Our target is the bacterial small ribosomal subunit protein bS6.

Here is its sequence: MQNSSYEVVFIVKPDAAEETLKGILQKVRDTIGGLKGEVAGADEWGKRQFAYLIRNYQDGYYFLVTFSGAPSVPKEVERTLRLNENVLRYQTVRIIREKSAAATRESQEVKSV

And here is our starting nanobody, numbered sequentially along the chain: QVQLQESGGGLVQAGGSLRLSCAASGSDISDYYMGWYRQAPGKEREQVAGINIDGKPKYADSVKGRFTISRDNDTVYLQMNSLKPEDTAVYYCAALYIEVGDSLTVKYYWGQGTQVTVSS

Here is the predicted structure of the unmutated complex.
Amino acid sequence: MQNSSYEVVFIVKPDAAEETLKGILQKVRDTIGGLKGEVAGADEWGKRQFAYLIRNYQDGYYFLVTFSGAPSVPKEVERTLRLNENVLRYQTVRIIREKSAAATRESQEVKSV
Amino acid sequence: QVQLQESGGGLVQAGGSLRLSCAASGSDISDYYMGWYRQAPGKEREQVAGINIDGKPKYADSVKGRFTISRDNDTVYLQMNSLKPEDTAVYYCAALYIEVGDSLTVKYYWGQGTQVTVSS
């Protein structure tokens, strides 16, 4: 009934072409918008090494998307990411924030989805 | 952990320029997504610019073409040209890091902020 704020982190195979990376990000944006959610930010972090192998890869491309919407929105975003062979990992957490200058802490919230 | 110190703020006339700096210490920021945010009185904090670990920049529409973000090994910069009174705000540097373990955790680190005031 009421909208919440979320962030999703996802990691894409290091050998994915740039067009594939852009396509995955665009699909995430389209999924959010198609369910009447709103993208607050979409950040391409670049390629980083992992501390350990993930599906036999040593590094990958990192993305952070922040958005708002009904609870169905993060579920459909995760379905989109789960179905993409190039996506190695993903996680969505719900963000609980105070509307004040002093309380901008996004990493403290327990995940939901 | 990482500590961020902003500098370069101040009072400037409309049309002028300022260069903000954000010095990082305590950790190597080469794996961090870095950003500049601002907050005017009575408004929510908003992202002004971001720069990823490969140096690719991103800008809010309100500053595109006027502001330039850049980074080196331990410092992030914001060159602000053609300043307008509506750019008046406290500007914050932020460092974002994703920890990968059993779960993916985004950590946010903030500087203390530096005041930018643009007079007409």
């Amino acid at each position: 009934m009421q909208n919440s704020s979320y962030e999703v982190v996802f990691i894409v195979k290091p050998d994915a072409a740039e067009e594939t990376l852009k396509g995955i990000l665009q699909k995430v944006r389209d999924t959010i918008g198609g369910l009447k959610g709103e993208v607050a930010g979409a950040d391409e972090w670049g390629k980083r090494q992992f501390a350990y192998l993930i599906r036999n890869y040593q590094d990958g491309y990192y993305f952070l998307v922040t958005f708002s919407g009904a609870p169905s929105v993060p579920k459909e975003v995760e379905r989109t990411l789960r179905l993409n062979e190039n996506v190695l990992r993903y996680q969505t957490v719900r963000i609980i924030r105070e509307k004040s200058a002093a309380a901008t802490r996004e990493s403290q919230e327990v995940k939901s989805v | 952990q990482v500590q961020l110190q902003e500098s370069g703020g101040g009072l400037v006339q409309a049309g002028g320029s300022l260069r903000l700096s954000c010095a990082a210490s305590g950790s190597d920021i080469s794996d961090y997504y870095m950003g500049w945010y601002r907050q005017a009185p009575g408004k929510e904090r908003e992202q002004v610019a971001g720069i990823n670990i490969d140096g690719k920049p991103k800008y809010a529409d309100s500053v595109k073409g006027r502001f330039t973000i850049s980074r080196d090994n331990d410092t992030v910069y914001l060159q602000m040209n053609s300043l307008k009174p509506e750019d008046t705000a406290v500007y914050y540097c932020a460092a974002l890091y994703i920890e990968v373990g059993d779960s993916l955790t985004v950590k946010y680190y903030w500087g203390q902020g530096t005041q930018v005031t643009v007079s007409s």

Nothing here is measured; every structure and outcome is a computed prediction.

## Step 1: S103I/K107A

We begin in the binder's CDR3 loop. S103 only grazes target R89 and Q91, and K107 has no lasting contact. The predicted binding verdict on S103I/K107A: worsened, so the starting design remains our baseline.

The isoleucine does settle against target Q91, while the alanine finds no partner. These contacts don't explain the decline.

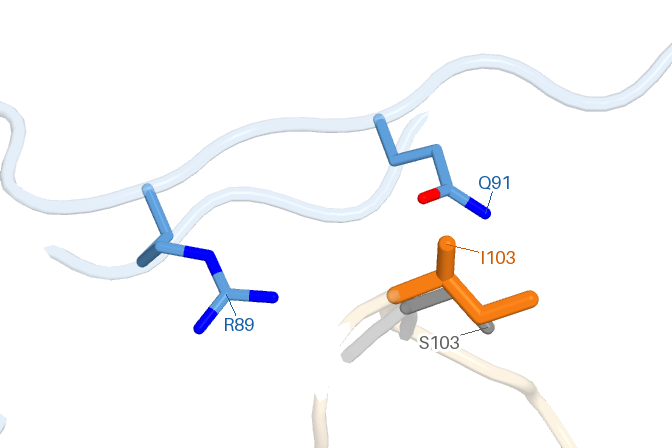
S103I near target R89 and Q91, with the old side chain gray, the new one orange and target residues blue. Throughout, dashed lines are the polar contacts of just the one model drawn; the text follows the consensus of the predictions, so the two can differ.

## Step 2: D31R/Y33D

Over in CDR1, D31 brushes target W45 and R48, while Y33 rests on target D43 and W45 and hydrogen-bonds to D43. Predicted affinity after D31R/Y33D stands far below the baseline's.

No reliable pose emerges. Plausibly, an aspartate at 33 both uncovers the target's tryptophan and repels its D43, though the arginine may contribute too.

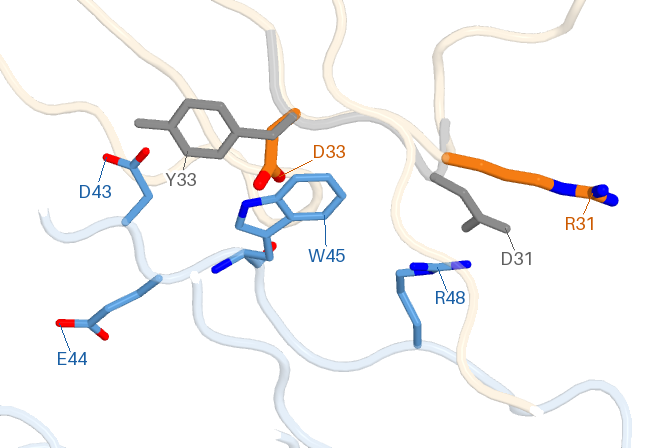
D31R/Y33D laid onto the earlier pose, beside target D43, E44, W45 and R48.

## Step 3: D54E/Y97W

In CDR2, D54 scarcely reaches target G46 and K47. In CDR3, Y97 lies against target R48 and hydrogen-bonds to it. Modelled binding after D54E/Y97W is better than the baseline's, and we carry both swaps forward.

The longer glutamate meets target G46 and hydrogen-bonds to the K47 backbone, while the tryptophan stays against R48 without the hydrogen bond. Elsewhere, binder E44 gains a salt bridge to target R97, and binder G101 loses its backbone bond to target Y52. The extra reach at 54 may help, but we can't separate the two swaps.

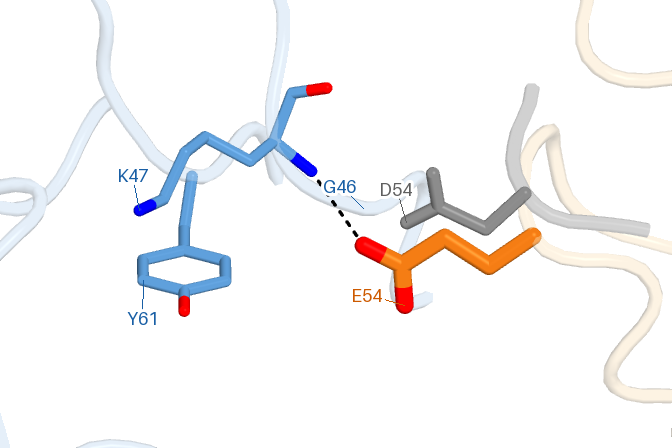
D54E beside target G46, K47 and Y61.

## Step 4: Y33Q/G101A

Recall that binder Y33 covers target D43 and W45. G101, in CDR3, bonds through its backbone to target R89. The prediction is that Y33Q/G101A may leave the binder less potent than the baseline.

Alanine keeps the backbone bond. Glutamine touches the same two residues but drops the hydrogen bond to target D43, and packing also lapses between binder D31 and target R48, and between binder E54 and target G46. Perhaps a flexible, polar side chain supports this patch less well.

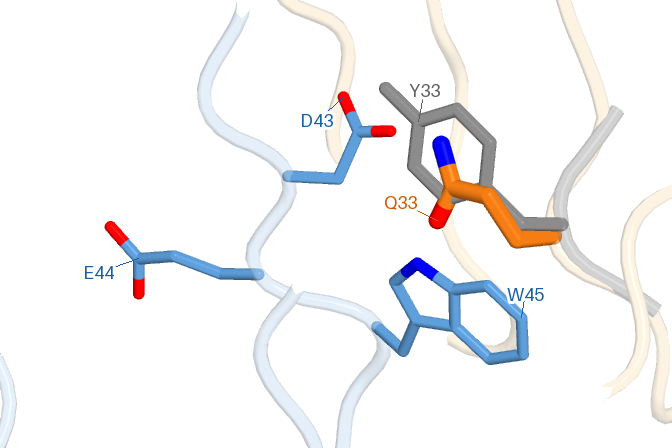
Y33Q beside target D43, E44 and W45.

## Step 5: D31F/Y108G

Binder D31 leans on target R48, and Y108, late in CDR3, contacts and hydrogen-bonds to target E7. The computed verdict on binding for D31F/Y108G: much worsened.

The binder can't be placed with confidence. Glycine removes the side chain that meets target E7 and could loosen the loop, while phenylalanine removes a negative charge near an arginine. Either might be costly.

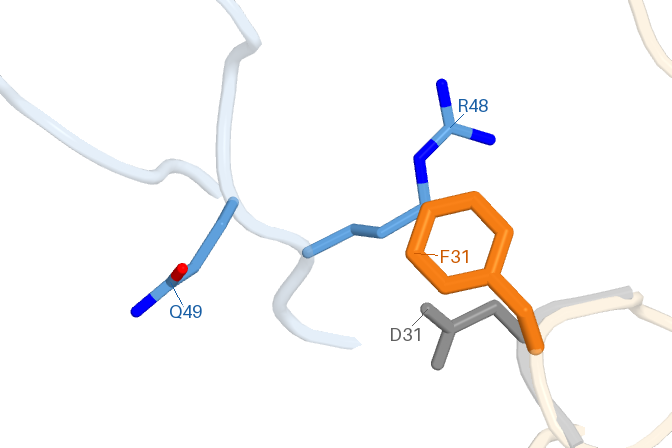
D31F laid onto the earlier pose, near target R48 and Q49.

## Step 6: L96K/T105V

Both swaps are in CDR3, where L96 sits against target W45 and T105 has no regular partner. Expected affinity after L96K/T105V stands above the baseline's, so this becomes our new baseline.

Notice that lysine does two jobs: its hydrocarbon stem still lies on target W45, and its charged tip forms a salt bridge with D43. That is a likely source of the gain, although the valine, still out of contact, could help shape the loop. Meanwhile, binder D31 gains a backbone hydrogen bond to target W45, and binder Y33 trades its hydrogen bond to target D43 for contact with target E44.

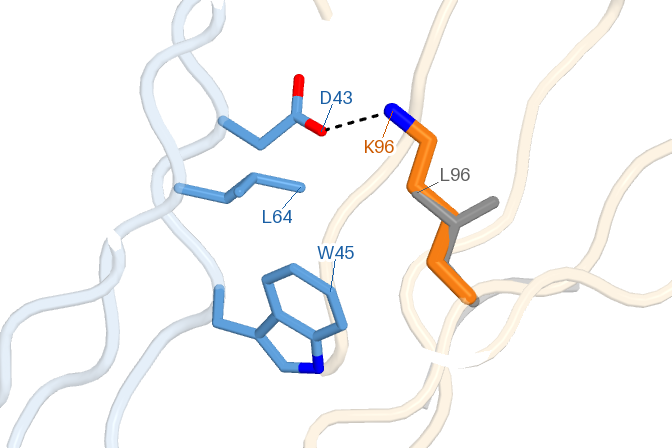
L96K beside target D43, W45 and L64.

## Step 7: K58Y/L104F

K58, in CDR2, hydrogen-bonds to the target's A42 backbone and pairs with its D43. L104, in CDR3, nestles among target V9, R89, Y90 and Q91, with a backbone bond to Q91. After K58Y/L104F, binding is predicted to be worse than the baseline's.

Phenylalanine keeps the leucine's contacts and adds target I11, but tyrosine holds on to nothing. The lost lysine interactions are the simplest explanation.

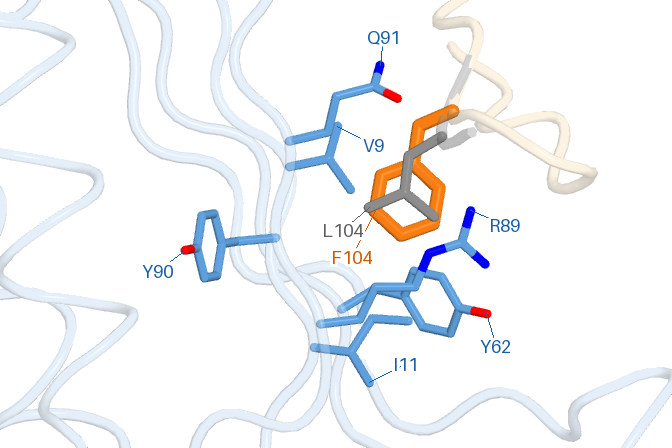
L104F among target V9, I11, R89, Y90 and Q91.

## Step 8: Y33W/I53W

Binder Y33 now spans target D43, E44 and W45. I53, in CDR2, lies along target W45, G46 and R48, bonding backbone to backbone with W45. Y33W/I53W may, by the computation, make a weaker binder than the baseline.

Binder W53 keeps those contacts and adds target K47 and Y62, and binder V106 reaches target E7. But binder W33 misses target E44, and binder D31 loses its bond to target W45. Two bulky rings may be hard to fit together here.

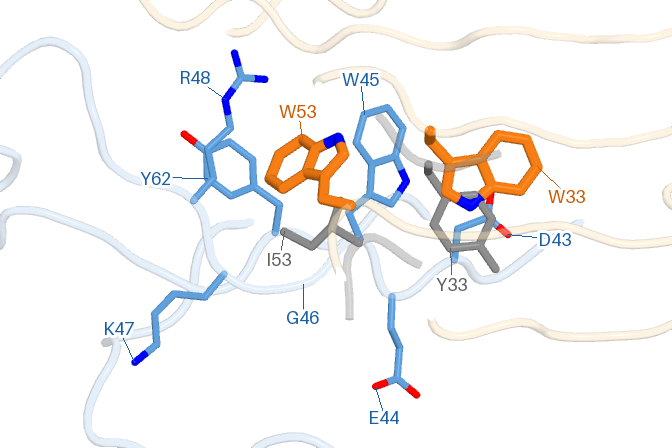
Y33W/I53W along target D43 through R48, with Y62.

## Step 9: W97F/G101A

Binder W97 rests on target R48, and binder G101 has its backbone bond to target R89. The predicted binding verdict on W97F/G101A: about steady. We keep the baseline.

The smaller ring only skims target W45 and R48, and alanine again preserves the bond. Since alanine seems tolerable here, suspicion for step 4 leans toward Y33Q, although the backgrounds differ.

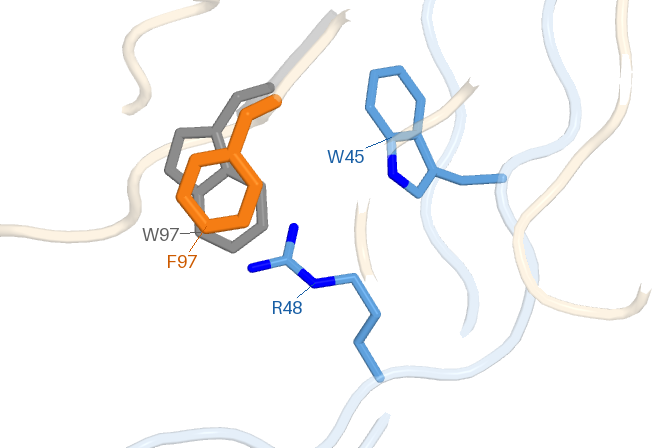
W97F near target W45 and R48.

## Step 10: N52E/G101D

N52, in CDR2, hydrogen-bonds to the target's E44 backbone and touches its W45; binder G101 bonds to target R89. Computed affinity after N52E/G101D falls far below the baseline's.

There is no trustworthy pose to inspect. Glutamate lacks asparagine's hydrogen-bond donor and would bring negative charge toward target D43 and E44, while aspartate might strain the loop at 101.

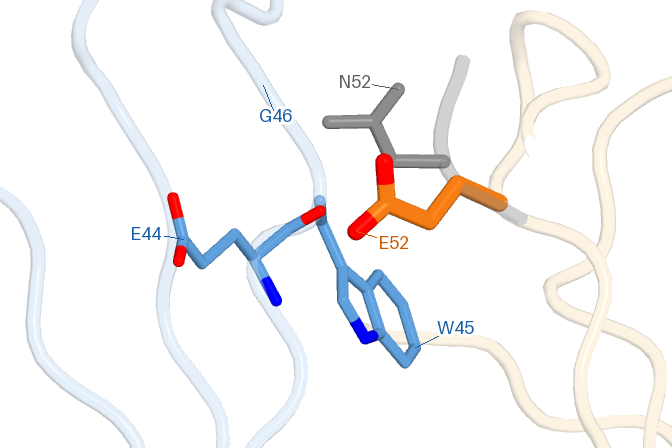
N52E beside target E44, W45 and G46.

## Step 11: G101E/L104E

These CDR3 positions engage the same target strand, G101 at the target's R89 and L104 along R89 to Q91, plus nearby V9. Modelled binding after G101E/L104E is far worse than the baseline's.

Neither glutamate keeps a stable contact. Binder D31, Y33 and V100 also lose interactions with target W45, E44 and Y62, respectively. You might expect acids to suit the target's R89, but the leucine's site probably calls for nonpolar packing, and burying a charge is expensive.

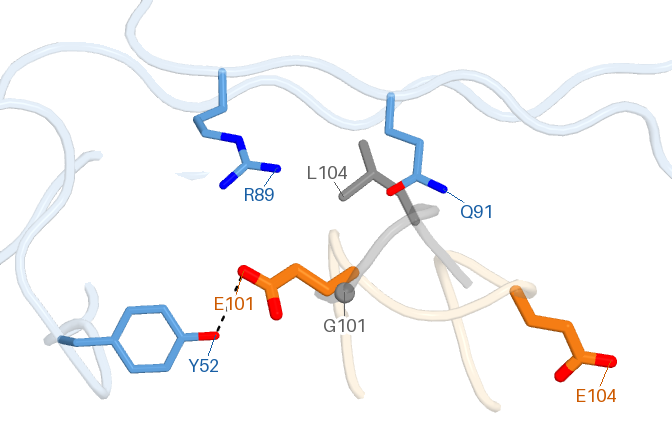
G101E/L104E near target Y52, R89 and Q91, with the old binder laid onto the new pose.

## Step 12: Y33M/S103R

We return to binder Y33, lying over target D43 to W45, and binder S103, just brushing target R89 and Q91. Y33M/S103R is expected to leave the binder about as potent as the baseline, which stays unchanged.

Methionine covers target D43 and W45, and arginine leans on target Q91. This suggests that position 33 can manage without an aromatic ring.

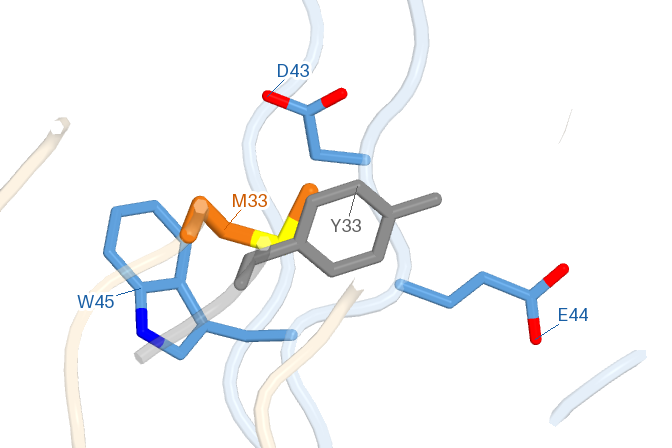
Y33M beside target D43, E44 and W45.

## Step 13: K96G/L104R

Binder K96 pairs with target D43 and lies on W45, while binder L104 fills the site by target V9 and Y90. The modelled binding verdict on K96G/L104R: sharply worsened.

No dependable pose is found. Glycine can supply neither the salt bridge nor the packing, and arginine puts charge where leucine fits, so both swaps probably hurt.

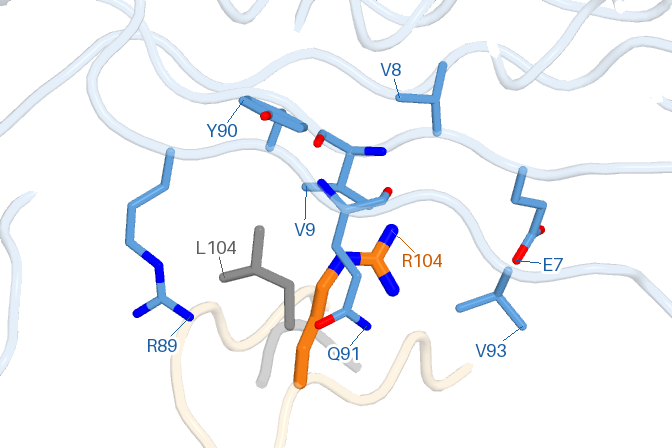
L104R laid onto the earlier pose, among target V9, R89, Y90, Q91 and V93.

## Step 14: Y32T/I53V

Y32, in CDR1, makes only glancing contact with target W45. Binder I53 runs along target W45, G46 and R48. Predicted affinity after Y32T/I53V stands far below the baseline's.

Threonine loses touch, and valine keeps the backbone bond but falls short of target R48. Binder D31 gains a salt bridge to that arginine while losing its bond to target W45, and binder Y33 leaves target E44. These modest changes don't fully explain so large a drop; perhaps Y32 also braces the binder's loops.

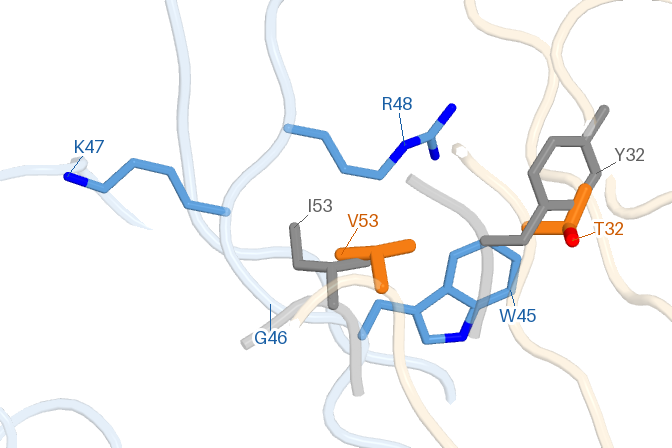
Y32T/I53V beside target W45, G46, K47 and R48.

## Step 15: Y33L/V100P

Binder Y33 still covers target D43 to W45, and V100, in CDR3, touches target Y62. Computed binding after Y33L/V100P is better than the baseline's, so we adopt both swaps.

The binder shifts on the target. Leucine sits on target D43 and W45, and proline just grazes target A51. Binder D102 gains a hydrogen bond to target Y52, binder L104 reaches target I11, and binder V106 reaches target E7, while binder W97 comes off target R48. The gain may come from this reseating, possibly helped by proline stiffening the loop, but neither swap is tested alone.

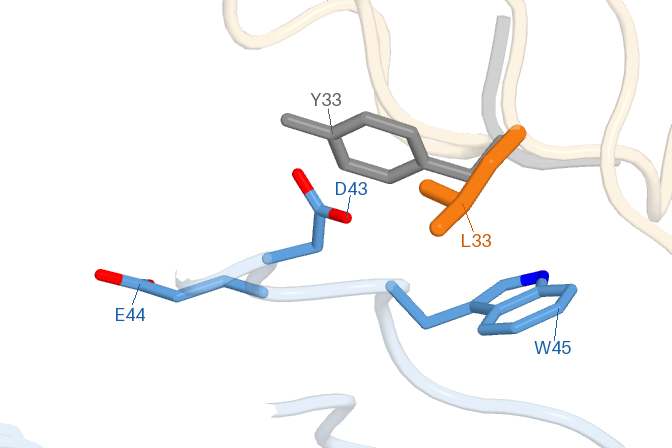
Y33L beside target D43, E44 and W45.

## Step 16: L33D/V106K

Binder L33 lies on target D43 and W45, and V106, in CDR3, tucks against target E7, W45 and L64. L33D/V106K is predicted to render the binder far less potent than the baseline.

Its placement becomes uncertain. Both swaps put charge against the target's tryptophan, and the aspartate would again face target D43, which likely outweighs any attraction between the lysine and target E7.

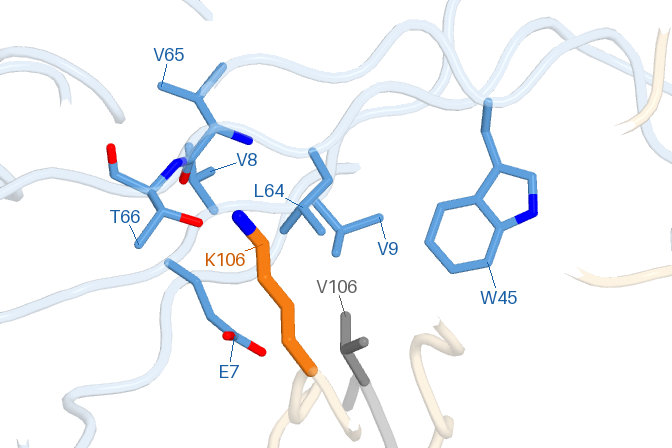
V106K laid onto the earlier pose, near target E7, V9, W45 and L64.

## Step 17: L33E/V106I

Take the same binder residues, L33 by target D43 and V106 by target E7 and L64, both touching W45. The predicted binding verdict on L33E/V106I: greatly worsened.

Again there is no convincing pose. Isoleucine is a mild change, though it could crowd its site. The glutamate is the likelier cause, since every variant with an acid at 33 fares very poorly.

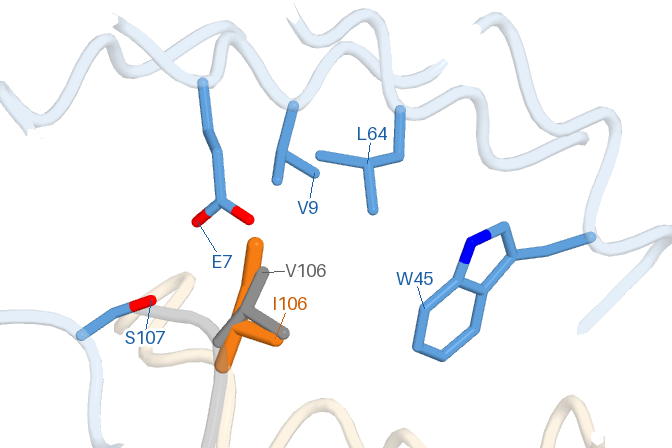
V106I near target E7, V9, W45 and L64.

## What this target wants

The best design overall comes from step 15. It carries Y33L/D54E/L96K/Y97W/V100P/T105V and is predicted to bind far better than the start, with a confidently modelled interface.

Here is its sequence: QVQLQESGGGLVQAGGSLRLSCAASGSDISDYLMGWYRQAPGKEREQVAGINIEGKPKYADSVKGRFTISRDNDTVYLQMNSLKPEDTAVYYCAAKWIEPGDSLVVKYYWGQGTQVTVSS

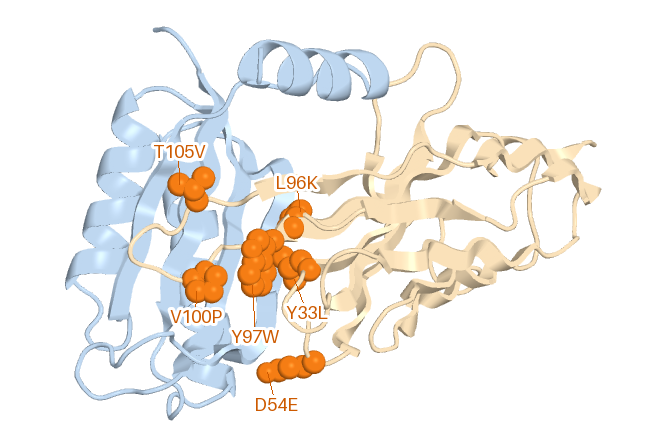
The whole final complex, target pale blue and binder pale orange, with side chains that differ from the start as orange spheres.

So what do the predictions favor? First, nonpolar packing around target W45, supplied by binder L33, I53, I98, V106 and the stem of K96. Leucine, methionine and tyrosine all appear workable at 33, and isoleucine looks the safest choice at 53.

Second, they favor positive charge facing the target's acids: binder K58 and K96 at target D43, and binder K56 at target E44. Binder N52, I53 and E54 add hydrogen bonds to that strand's backbone.

Third, they favor a hydrophobic residue at binder 104, with leucine reaching target V9 and I11. Backbone bonds from binder 102 and 104 hold target R89 and Q91, a small residue suits binder 101, and binder Y108 hydrogen-bonds to target E7.

The swaps come in pairs, so individual blame remains an inference. Still, the predictions argue against acids at binder 33, 52 or 101, charges at 104, lysine at 106, paired tryptophans at 33 and 53, and giving up the lysines at 58 and 96.